Fitting an antibody to the surface of YajC

A surface that mixes acidic and basic side chains is awkward to bind. Each polar group an antibody buries gives up water and needs a new partner, and a charge that suits one neighbour may repel the next. This site on YajC, a preprotein translocase subunit from Verrucomicrobiae, poses that problem across a helix, several strands and their loops. Every structure and outcome here reflects a computed picture of the interface, and none is a laboratory measurement.

Target sequence: MKTLQLILLVTAITLSAHADTLTPVKDSTQAAMLETQSGKQVELMLKSGQSIGGKVTFVGDNIVHLAALTGKEMYEATVSISDISAVVVRTAK

Starting antibody Fv: VH: EVKLQESGPSLVKPSQTLSLTCSVTGDSVSYGVWSWIRQFPGNRLEYMGFVARSDFTNYNPSLKSRISITRDTSKNQYYLDLNSVTTEDTAVYYCANLANFYWGQGTTVTVSS VL: DIELTQSPATLSVTPGNSVSISCRASQSVLSFTGVQSLFWYQQKSHESPRLLIKYASFLQSGIPSRFSGSGSGTDFTLSINSVETEDLAVYFCQQDEDDPWTFGGGTKLEIK

In silico complex, binder last:
């Protein structure tokens, strides 16, 4: 029991640095991955083949809200999570 | 109208835990990004971290494992716990939602014997 | 960390004159999606910061048009045309391009 707690604590400490924020587990959803990008710029590839870039400001059950859109900094969008085929992020510098 | 209001003790002794509450009205802490920022004497601002949906957190590495930011969605509040404080933690503490540019009024916390 | 260096630290101005405040980032704050992730805040005595400029150059609603922002990448400027006495404050730049989010050290604007 204490050994498991120490392992979990060490894992949490090592993840506090600029860890890769796209670290999926077997039950991950796109909504969960988007939550890890809160406040960050992402590029969303849509099932239509189009993409949209923006800052993740709100993750709901069915939509994600983006602000500061690429080429439209004063614009915002809601994107249906079910229409997202990929979430693209910048890895740590 | 969204309002954020900090509350908690104004004096904390060294080695203790500083615990603050942010009460939010006009928006829900269940969604979005809810931050703590502090301002030291001399005006320097430091981003401390945030809590978001599913209790996802992001902390300034300078605070390492001393910081914990949590929320209580039933009370529409979120919290700062800063462990093992020293006099260098004396600051004005703000709660904020920087994605929507909301700031609380700030609360002064002095760490002193 | 992306360090933001502001200059000057203090600036004295006669009302009606114009001023500029510099913010230099240690690394580019241009996001891979093409957004300048740089903000300007005004803080008056005993108040919380007030947003002036977002994304380097976009004036926040309700802010007087005498305020403007410019720059890209690592070099940014806040300009105040025809300074008024109500502009007495400390001014901060802020970036959210990289973790942790950081602020400049501030520039105190004083009235002569």
């Amino acid at each position: 029991m204490k050994t498991l707690q120490l392992i979990l604590l060490v894992t949490a400490i090592t993840l506090s640095a600029h860890a890769d924020t796209l670290t999926p587990v077997k039950d991950s959803t796109q909504a969960a991955m988007l939550e890890t990008q809160s406040g960050k710029q992402v590029e969303l590839m849509l099932k239509s083949g189009q993409s949209i870039g923006g800052k993740v400001t709100f993750v709901g059950d069915n939509i994600v809200h983006l602000a500061a859109l690429t080429g439209k900094e004063m614009y915002e969008a809601t994107v249906s999570i079910s229409d997202i085929s990929a979430v693209v992020v910048r890895t740590a510098k | 109208e969204v309002k954020l209001q900090e509350s908690g003790p104004s004096l904390v002794k060294p080695s203790q835990t500083l615990s603050l509450t942010c009460s939010v009205t006009g928006d829900s802490v269940s969604y979005g990004v809810w931050s703590w920022i502090r301002q030291f004497p001399g005006n320097r601002l430091e981003y401390m971290g945030f809590v978001a949906r599913s209790d996802f957190t992001n902390y300034n590495p300078s605070l390492k494992s001393r910081i914990s930011i949590t929320r209580d969605t039933s009370k529409n509040q979120y919290y700062l716990d800063l462990n093992s404080v020293t006099t260098e933690d004396t600051a004005v503490y703000y709660c904020a939602n920087l994605a929507n540019f909301y700031w609380g009024q700030g609360t002064t916390v002095t760490v002193s014997s | 960390d992306i360090e933001l260096t502001q200059s000057p630290a203090t600036l004295s101005v006669t009302p009606g004159n114009s001023v500029s405040i510099s913010c230099r980032a240690s690394q580019s704050v241009l996001s891979f999606t093409g957004v300048q992730s740089l903000f300007w805040y005004q803080q008056k005595s005993h108040e919380s910061p007030r947003l002036l400029i977002k994304y380097a150059s976009f004036l926040q609603s309700g802010i007087p048009s005498r305020f403007s922002g410019s720059g890209s990448g690592t070099d940014f400027t806040l300009s105040i045309n025809s300074v008024e006495t109500e502009d007495l404050a400390v001014y901060f730049c802020q970036q959210d391009e990289d973790d942790p989010w950081t602020f400049g050290g501030g520039t105190k604007l004083e009235i002569k």

Numbering is sequential along each chain. Antibody residues are marked VH or VL, and unmarked residues belong to the target. Each variant is built from and compared with the working design, the best so far.

1. VH G32S, in CDR-H1, leaves predicted binding about the same. The glycine only grazes Thr57 and Phe58, while serine forms a hydrogen bond to the Thr57 backbone. That bond may merely repay the cost of taking a hydroxyl out of water. The glycine stays.

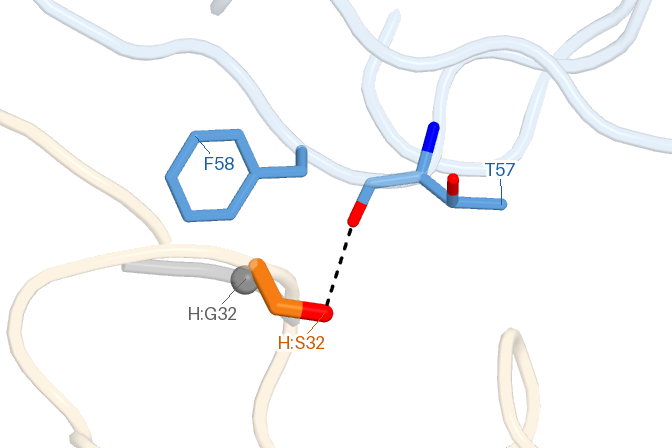
VH G32S beside Thr57 and Phe58, with the old side chain gray, the new one orange and target residues blue. Throughout, dashed lines are the polar contacts of just the one model drawn; the text goes by what most predictions agree on, which may be fewer bonds.

2. VL Y55K, in CDR-L2, comes out far behind in the prediction. Tyrosine lies against Ala68 and Glu73 and hydrogen-bonds to the target's Lys55. The replacement cannot be placed reliably, so its contacts are unknown. Losing the ring and bringing a positive charge near a target lysine are both plausible costs.

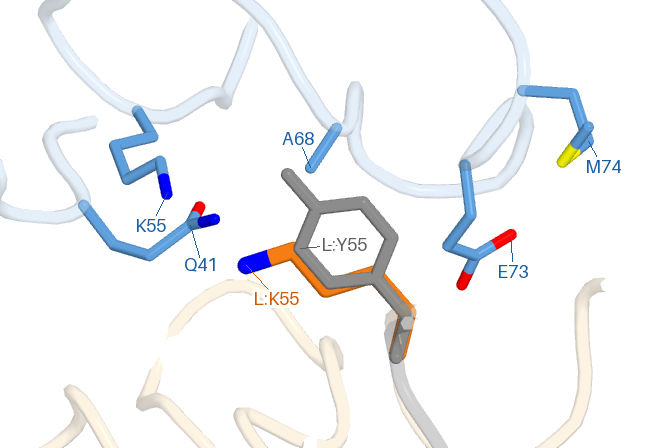
VL Y55K with target residues Lys55, Ala68, Glu73 and Met74.

3. VL Y55F is a poorer predicted binder. The ring still rests on Ala68 and Glu73 and also reaches Met74, but the hydrogen bond to target Lys55 is gone. Since the swap removes only a hydroxyl, that group appears to matter, and the tyrosine is kept.

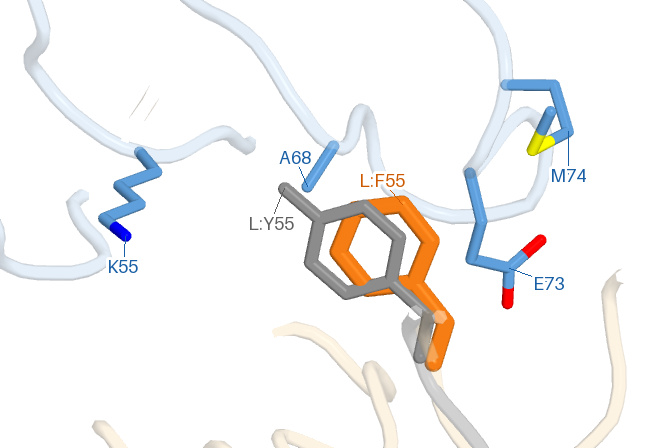
VL Y55F among target residues Lys55, Ala68, Glu73 and Met74.

4. VL D99R, in CDR-L3, is expected to enhance affinity. Aspartate forms a salt bridge with Lys40, whereas arginine lies along that lysine and hydrogen-bonds to the backbone of Thr36 and Ser38. Its reach and hydrogen-bond donors probably suit the carbonyls where the helix ends. Elsewhere, VH Tyr31 gains a hydrogen bond to Asp61, while VH Arg53 loses one to Gly60 and VL Asp98 loses its salt bridge with Arg90. This variant becomes the working design.

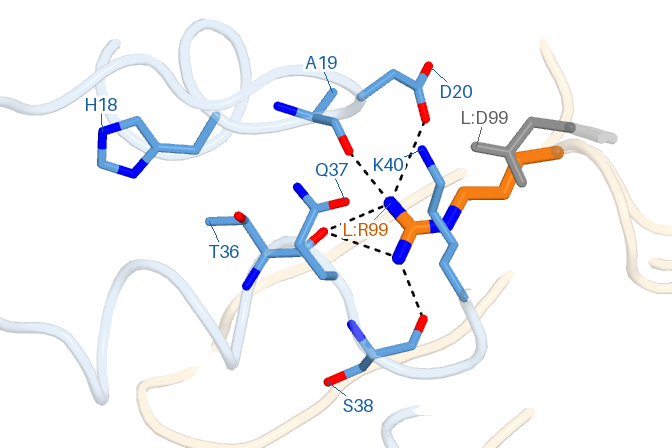
VL D99R near target residues Asp20, Thr36, Ser38 and Lys40.

5. VH R53H, in CDR-H2, is expected to hurt. Arginine leans on Glu35 and Val59 and forms a salt bridge with Asp61. Histidine makes backbone hydrogen bonds with Glu35 and Val59 but lacks the bridge, and VH Tyr31 loses its hold on Gly60 and Asp61. A shorter, mostly neutral side chain seems less suited to this acidic patch.

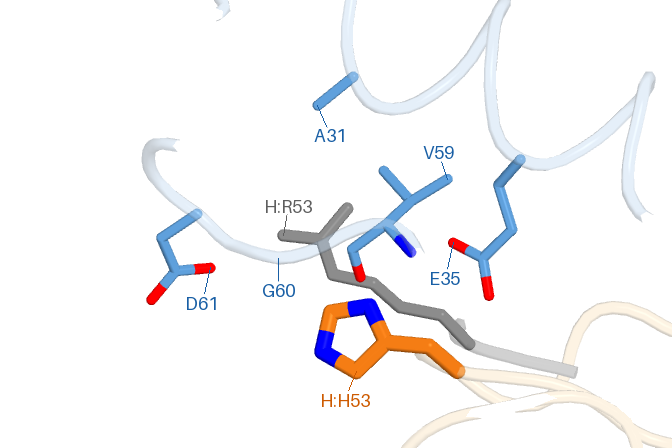
VH R53H with target residues Glu35, Val59, Gly60 and Asp61.

6. With VL S31Q, in CDR-L1, the antibody is a much poorer predicted binder. Serine and glutamine both sit against Gln41, so the contacts do not explain the drop. The serine remains.

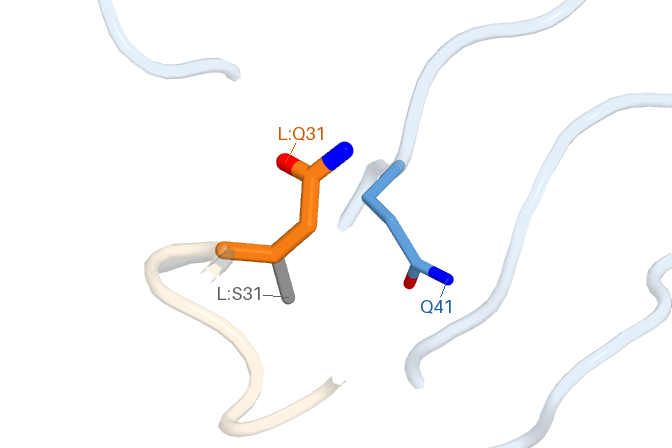
VL S31Q next to target Gln41.

7. VH R53Y comes out behind in the prediction. Tyrosine covers Glu35, Val59 and Gly60, and both it and VH Ser54 gain backbone hydrogen bonds to Glu35. However, the salt bridge with Asp61 becomes a hydrogen bond, and VH Tyr31 again loses its bond to that residue. As with histidine, new contacts apparently cannot replace the charge pairing.

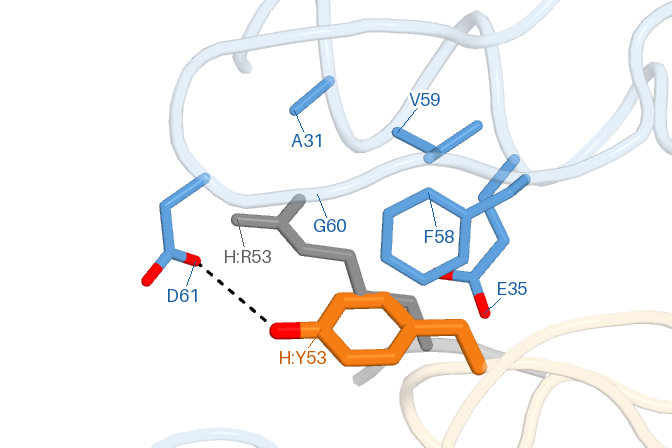
VH R53Y with target residues Glu35, Val59, Gly60 and Asp61.

8. VH F56M/N58F together with VL Y55I is expected to reduce affinity. In CDR-H2, methionine keeps the old ring's contacts with Glu35 and Thr36 but drops Leu15 and Ala19. VH Asn58 only brushes Ala19, and its replacement finds no lasting partner. VL Ile55 still meets Ala68 and Glu73 but cannot hydrogen-bond to target Lys55. That loss echoes variant 3, though no single swap can be blamed.

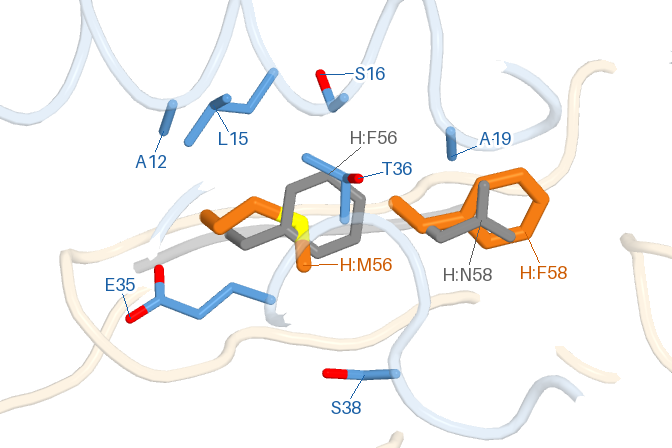
VH F56M/N58F near target residues Leu15, Ala19, Glu35 and Thr36.

9. Combining VH R53K/S54Y with VL R99L puts the design far behind in the prediction. None of the new side chains has a dependable modelled position. VH Ser54 has no persistent contact to lose, but the two arginines supply the Asp61 salt bridge and the bonds to Thr36 and Ser38. A leucine side chain cannot make those bonds, which may be part of the cost.

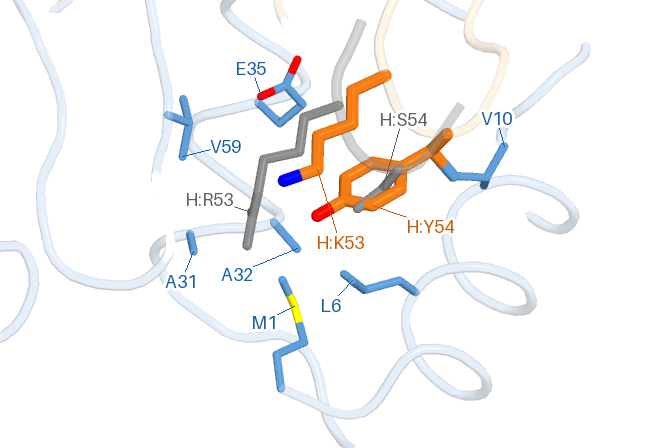
VH R53K/S54Y with target residues including Ala31, Glu35 and Val59.

10. VL Y55D/D98E/R99L is expected to hurt badly. The new residues' placement is again uncertain. VL Asp98 only skims Lys93, but the other two swaps remove the side chains that hydrogen-bond to target Lys55, Thr36 and Ser38. Those losses may add up, although their shares cannot be separated.

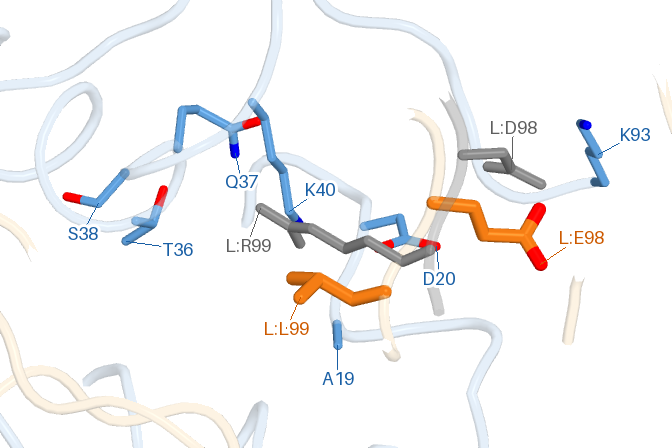
VL D98E/R99L near target residues Asp20, Thr36, Ser38, Lys40 and Lys93.

11. VH A99V, in CDR-H3, gives a better predicted binder. Alanine and valine both touch Thr57, so there is no new partner. Valine's two extra methyl groups may simply fill the space against the threonine more closely. The swap joins VL D99R in the working design.

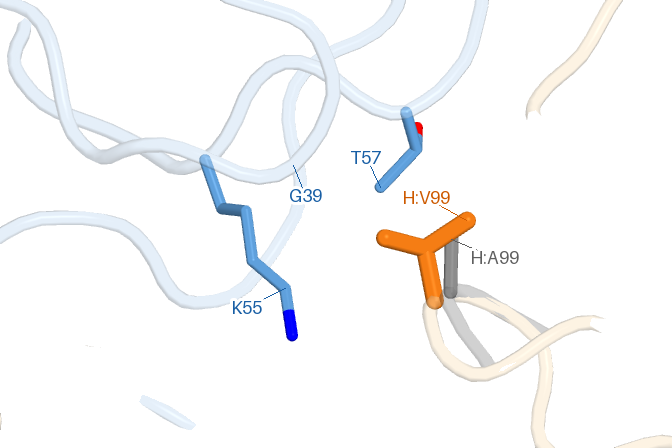
VH A99V with target residues Gly39, Lys55 and Thr57.

12. VL G34D/Q60N/E97D comes out ahead in the prediction. Before and after, VL position 34 hardly reaches Glu73 and VL position 60 has no consistent target contact. In CDR-L3, VL Asp97 keeps the glutamate's salt bridges with Arg90 and Lys93 and adds a backbone hydrogen bond to Arg90. VL Ile2 and VL Asp98 also settle against Lys93, and VL Phe32 against Gln41. The shorter acid may draw the target's tail closer, but it is not tested alone. All three swaps are carried forward.

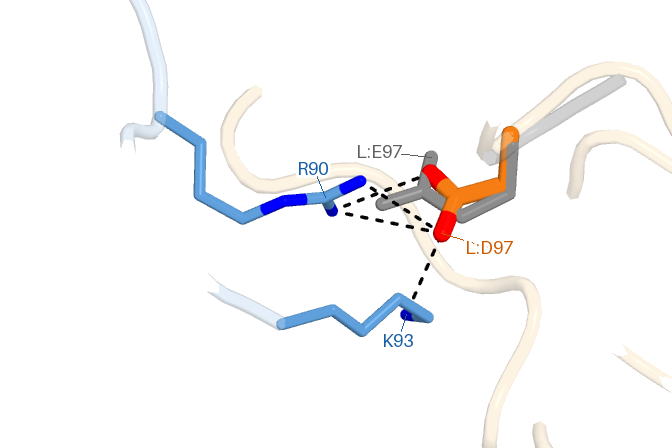
VL E97D beside target residues Arg90 and Lys93.

13. VL D98E finishes about level in the prediction. Aspartate touches Lys93 but sits near the like charge of Asp20, while glutamate meets His18 instead. VL Ile2 and VL Gln27 lose Lys93, and VL Asp97 loses its backbone bond to Arg90. Any relief from repulsion may be offset by these losses, and the aspartate stays.

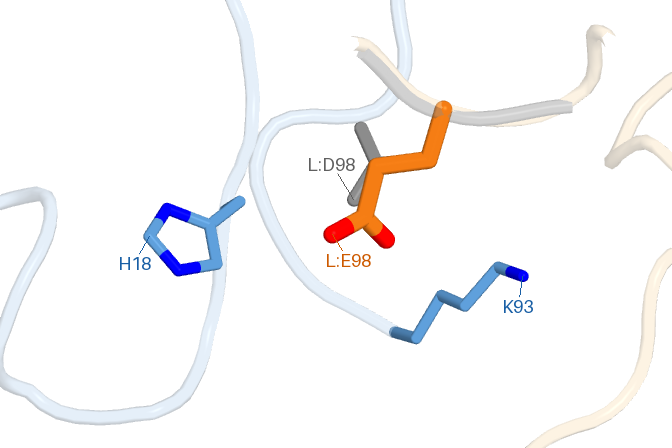
VL D98E near target His18 and Lys93, with the old binder laid onto the new pose.

14. VH F56Y makes little difference to predicted affinity. The ring keeps Glu35 and Thr36, reaches Leu15 and adds a hydrogen bond to the Thr36 backbone, while VL Asp97 loses its packing against Lys93. As in variant 1, an extra hydrogen bond brings no clear gain, and the swap is not kept.

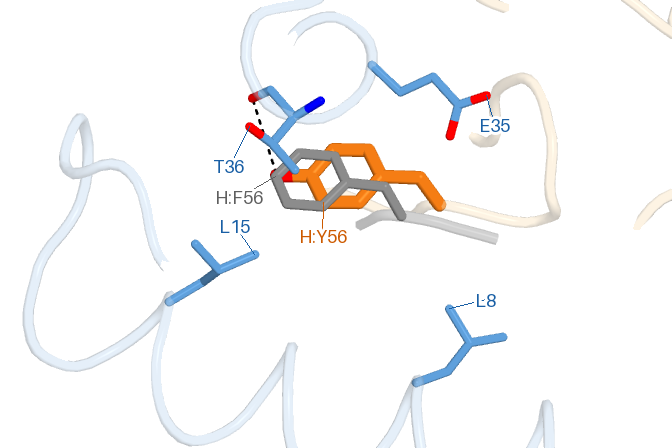
VH F56Y with target residues Leu15, Glu35 and Thr36.

15. VH F101L, in CDR-H3, is expected to reduce affinity. Phenylalanine makes only glancing contact with target Lys55, and leucine makes none that lasts. VL Ile2 and VL Asp97 also stop pressing against Lys93. So little direct contact is a thin explanation, and the ring may instead support the loop or the pairing of VH with VL.

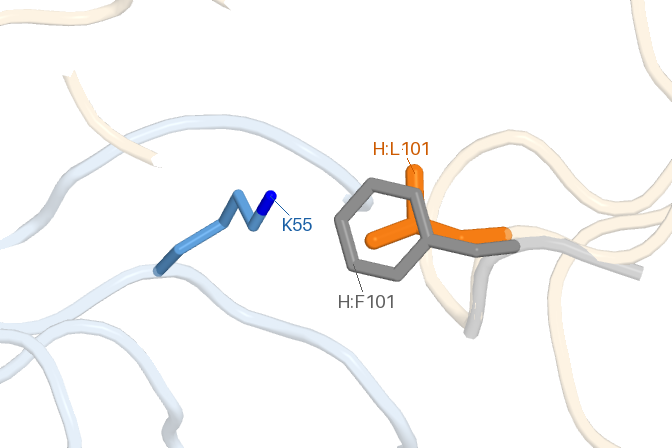
VH F101L near target Lys55.

16. VH Y31F/R53K plus VL F32R is a far poorer predicted binder. VH Phe31 keeps Phe58 but loses Gly60 and the hydrogen bond to Asp61. VH Lys53 preserves the salt bridges with Glu35 and Asp61, trading contact with Val59 for a bond to the Gly60 backbone. VL Phe32 spreads across Gln41, Val42, Glu43, Val88, Val89 and Arg90, whereas arginine rests only on the last two and pairs with Glu43. Lost aromatic packing may outweigh the new salt bridge, but the three swaps cannot be disentangled.

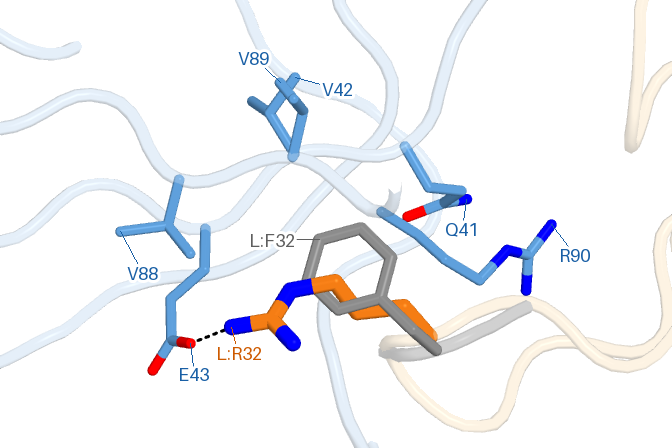
VL F32R among target residues Gln41, Val42, Glu43, Val88, Val89 and Arg90.

The best design overall is variant 12, which carries VH A99V and VL G34D/Q60N/E97D/D99R. It comes out far ahead of the starting antibody in the prediction, and its interface is modelled with confidence.

Final design: VH: EVKLQESGPSLVKPSQTLSLTCSVTGDSVSYGVWSWIRQFPGNRLEYMGFVARSDFTNYNPSLKSRISITRDTSKNQYYLDLNSVTTEDTAVYYCANLVNFYWGQGTTVTVSS VL: DIELTQSPATLSVTPGNSVSISCRASQSVLSFTDVQSLFWYQQKSHESPRLLIKYASFLNSGIPSRFSGSGSGTDFTLSINSVETEDLAVYFCQQDDDRPWTFGGGTKLEIK

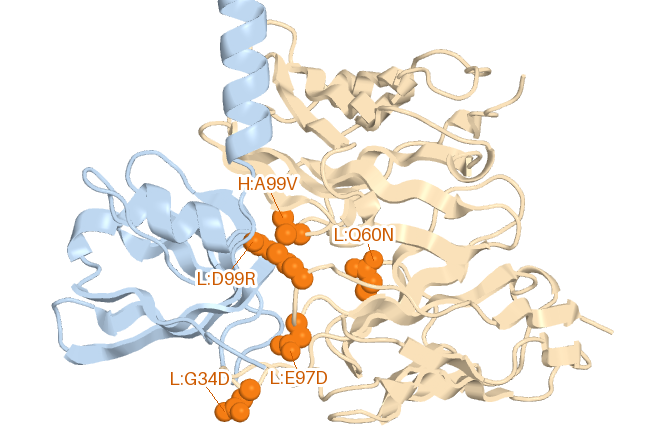
The final complex, with the target pale blue, the antibody pale orange and side chains that differ from the start shown as orange spheres.

Against this target, the predictions favor charges matched to each local patch. Arginine at VH 53 serves Glu35 and Asp61, while aspartates at VL 96 and VL 97 serve target Lys55, Arg90 and Lys93. At VL 99 they favor arginine despite the nearby Lys40. It reaches the Thr36 and Ser38 backbone and, in the final model, forms a salt bridge with Asp20.

Between these charges, the predictions favor tyrosine at VL 55, valine at VH 99, a small serine at VL 31 and phenylalanine at VH 101. The rings of VL Phe32 and VH Tyr31 also carry much of the modelled interface, though neither is changed on its own. VH 56 accepts phenylalanine or tyrosine.

The predictions argue against removing the hydroxyl at VL 55, putting a neutral ring at VH 53, lengthening VL 31 to glutamine or replacing several well-engaged side chains at once. They also suggest weighing each new hydrogen bond or salt bridge against the contacts it displaces.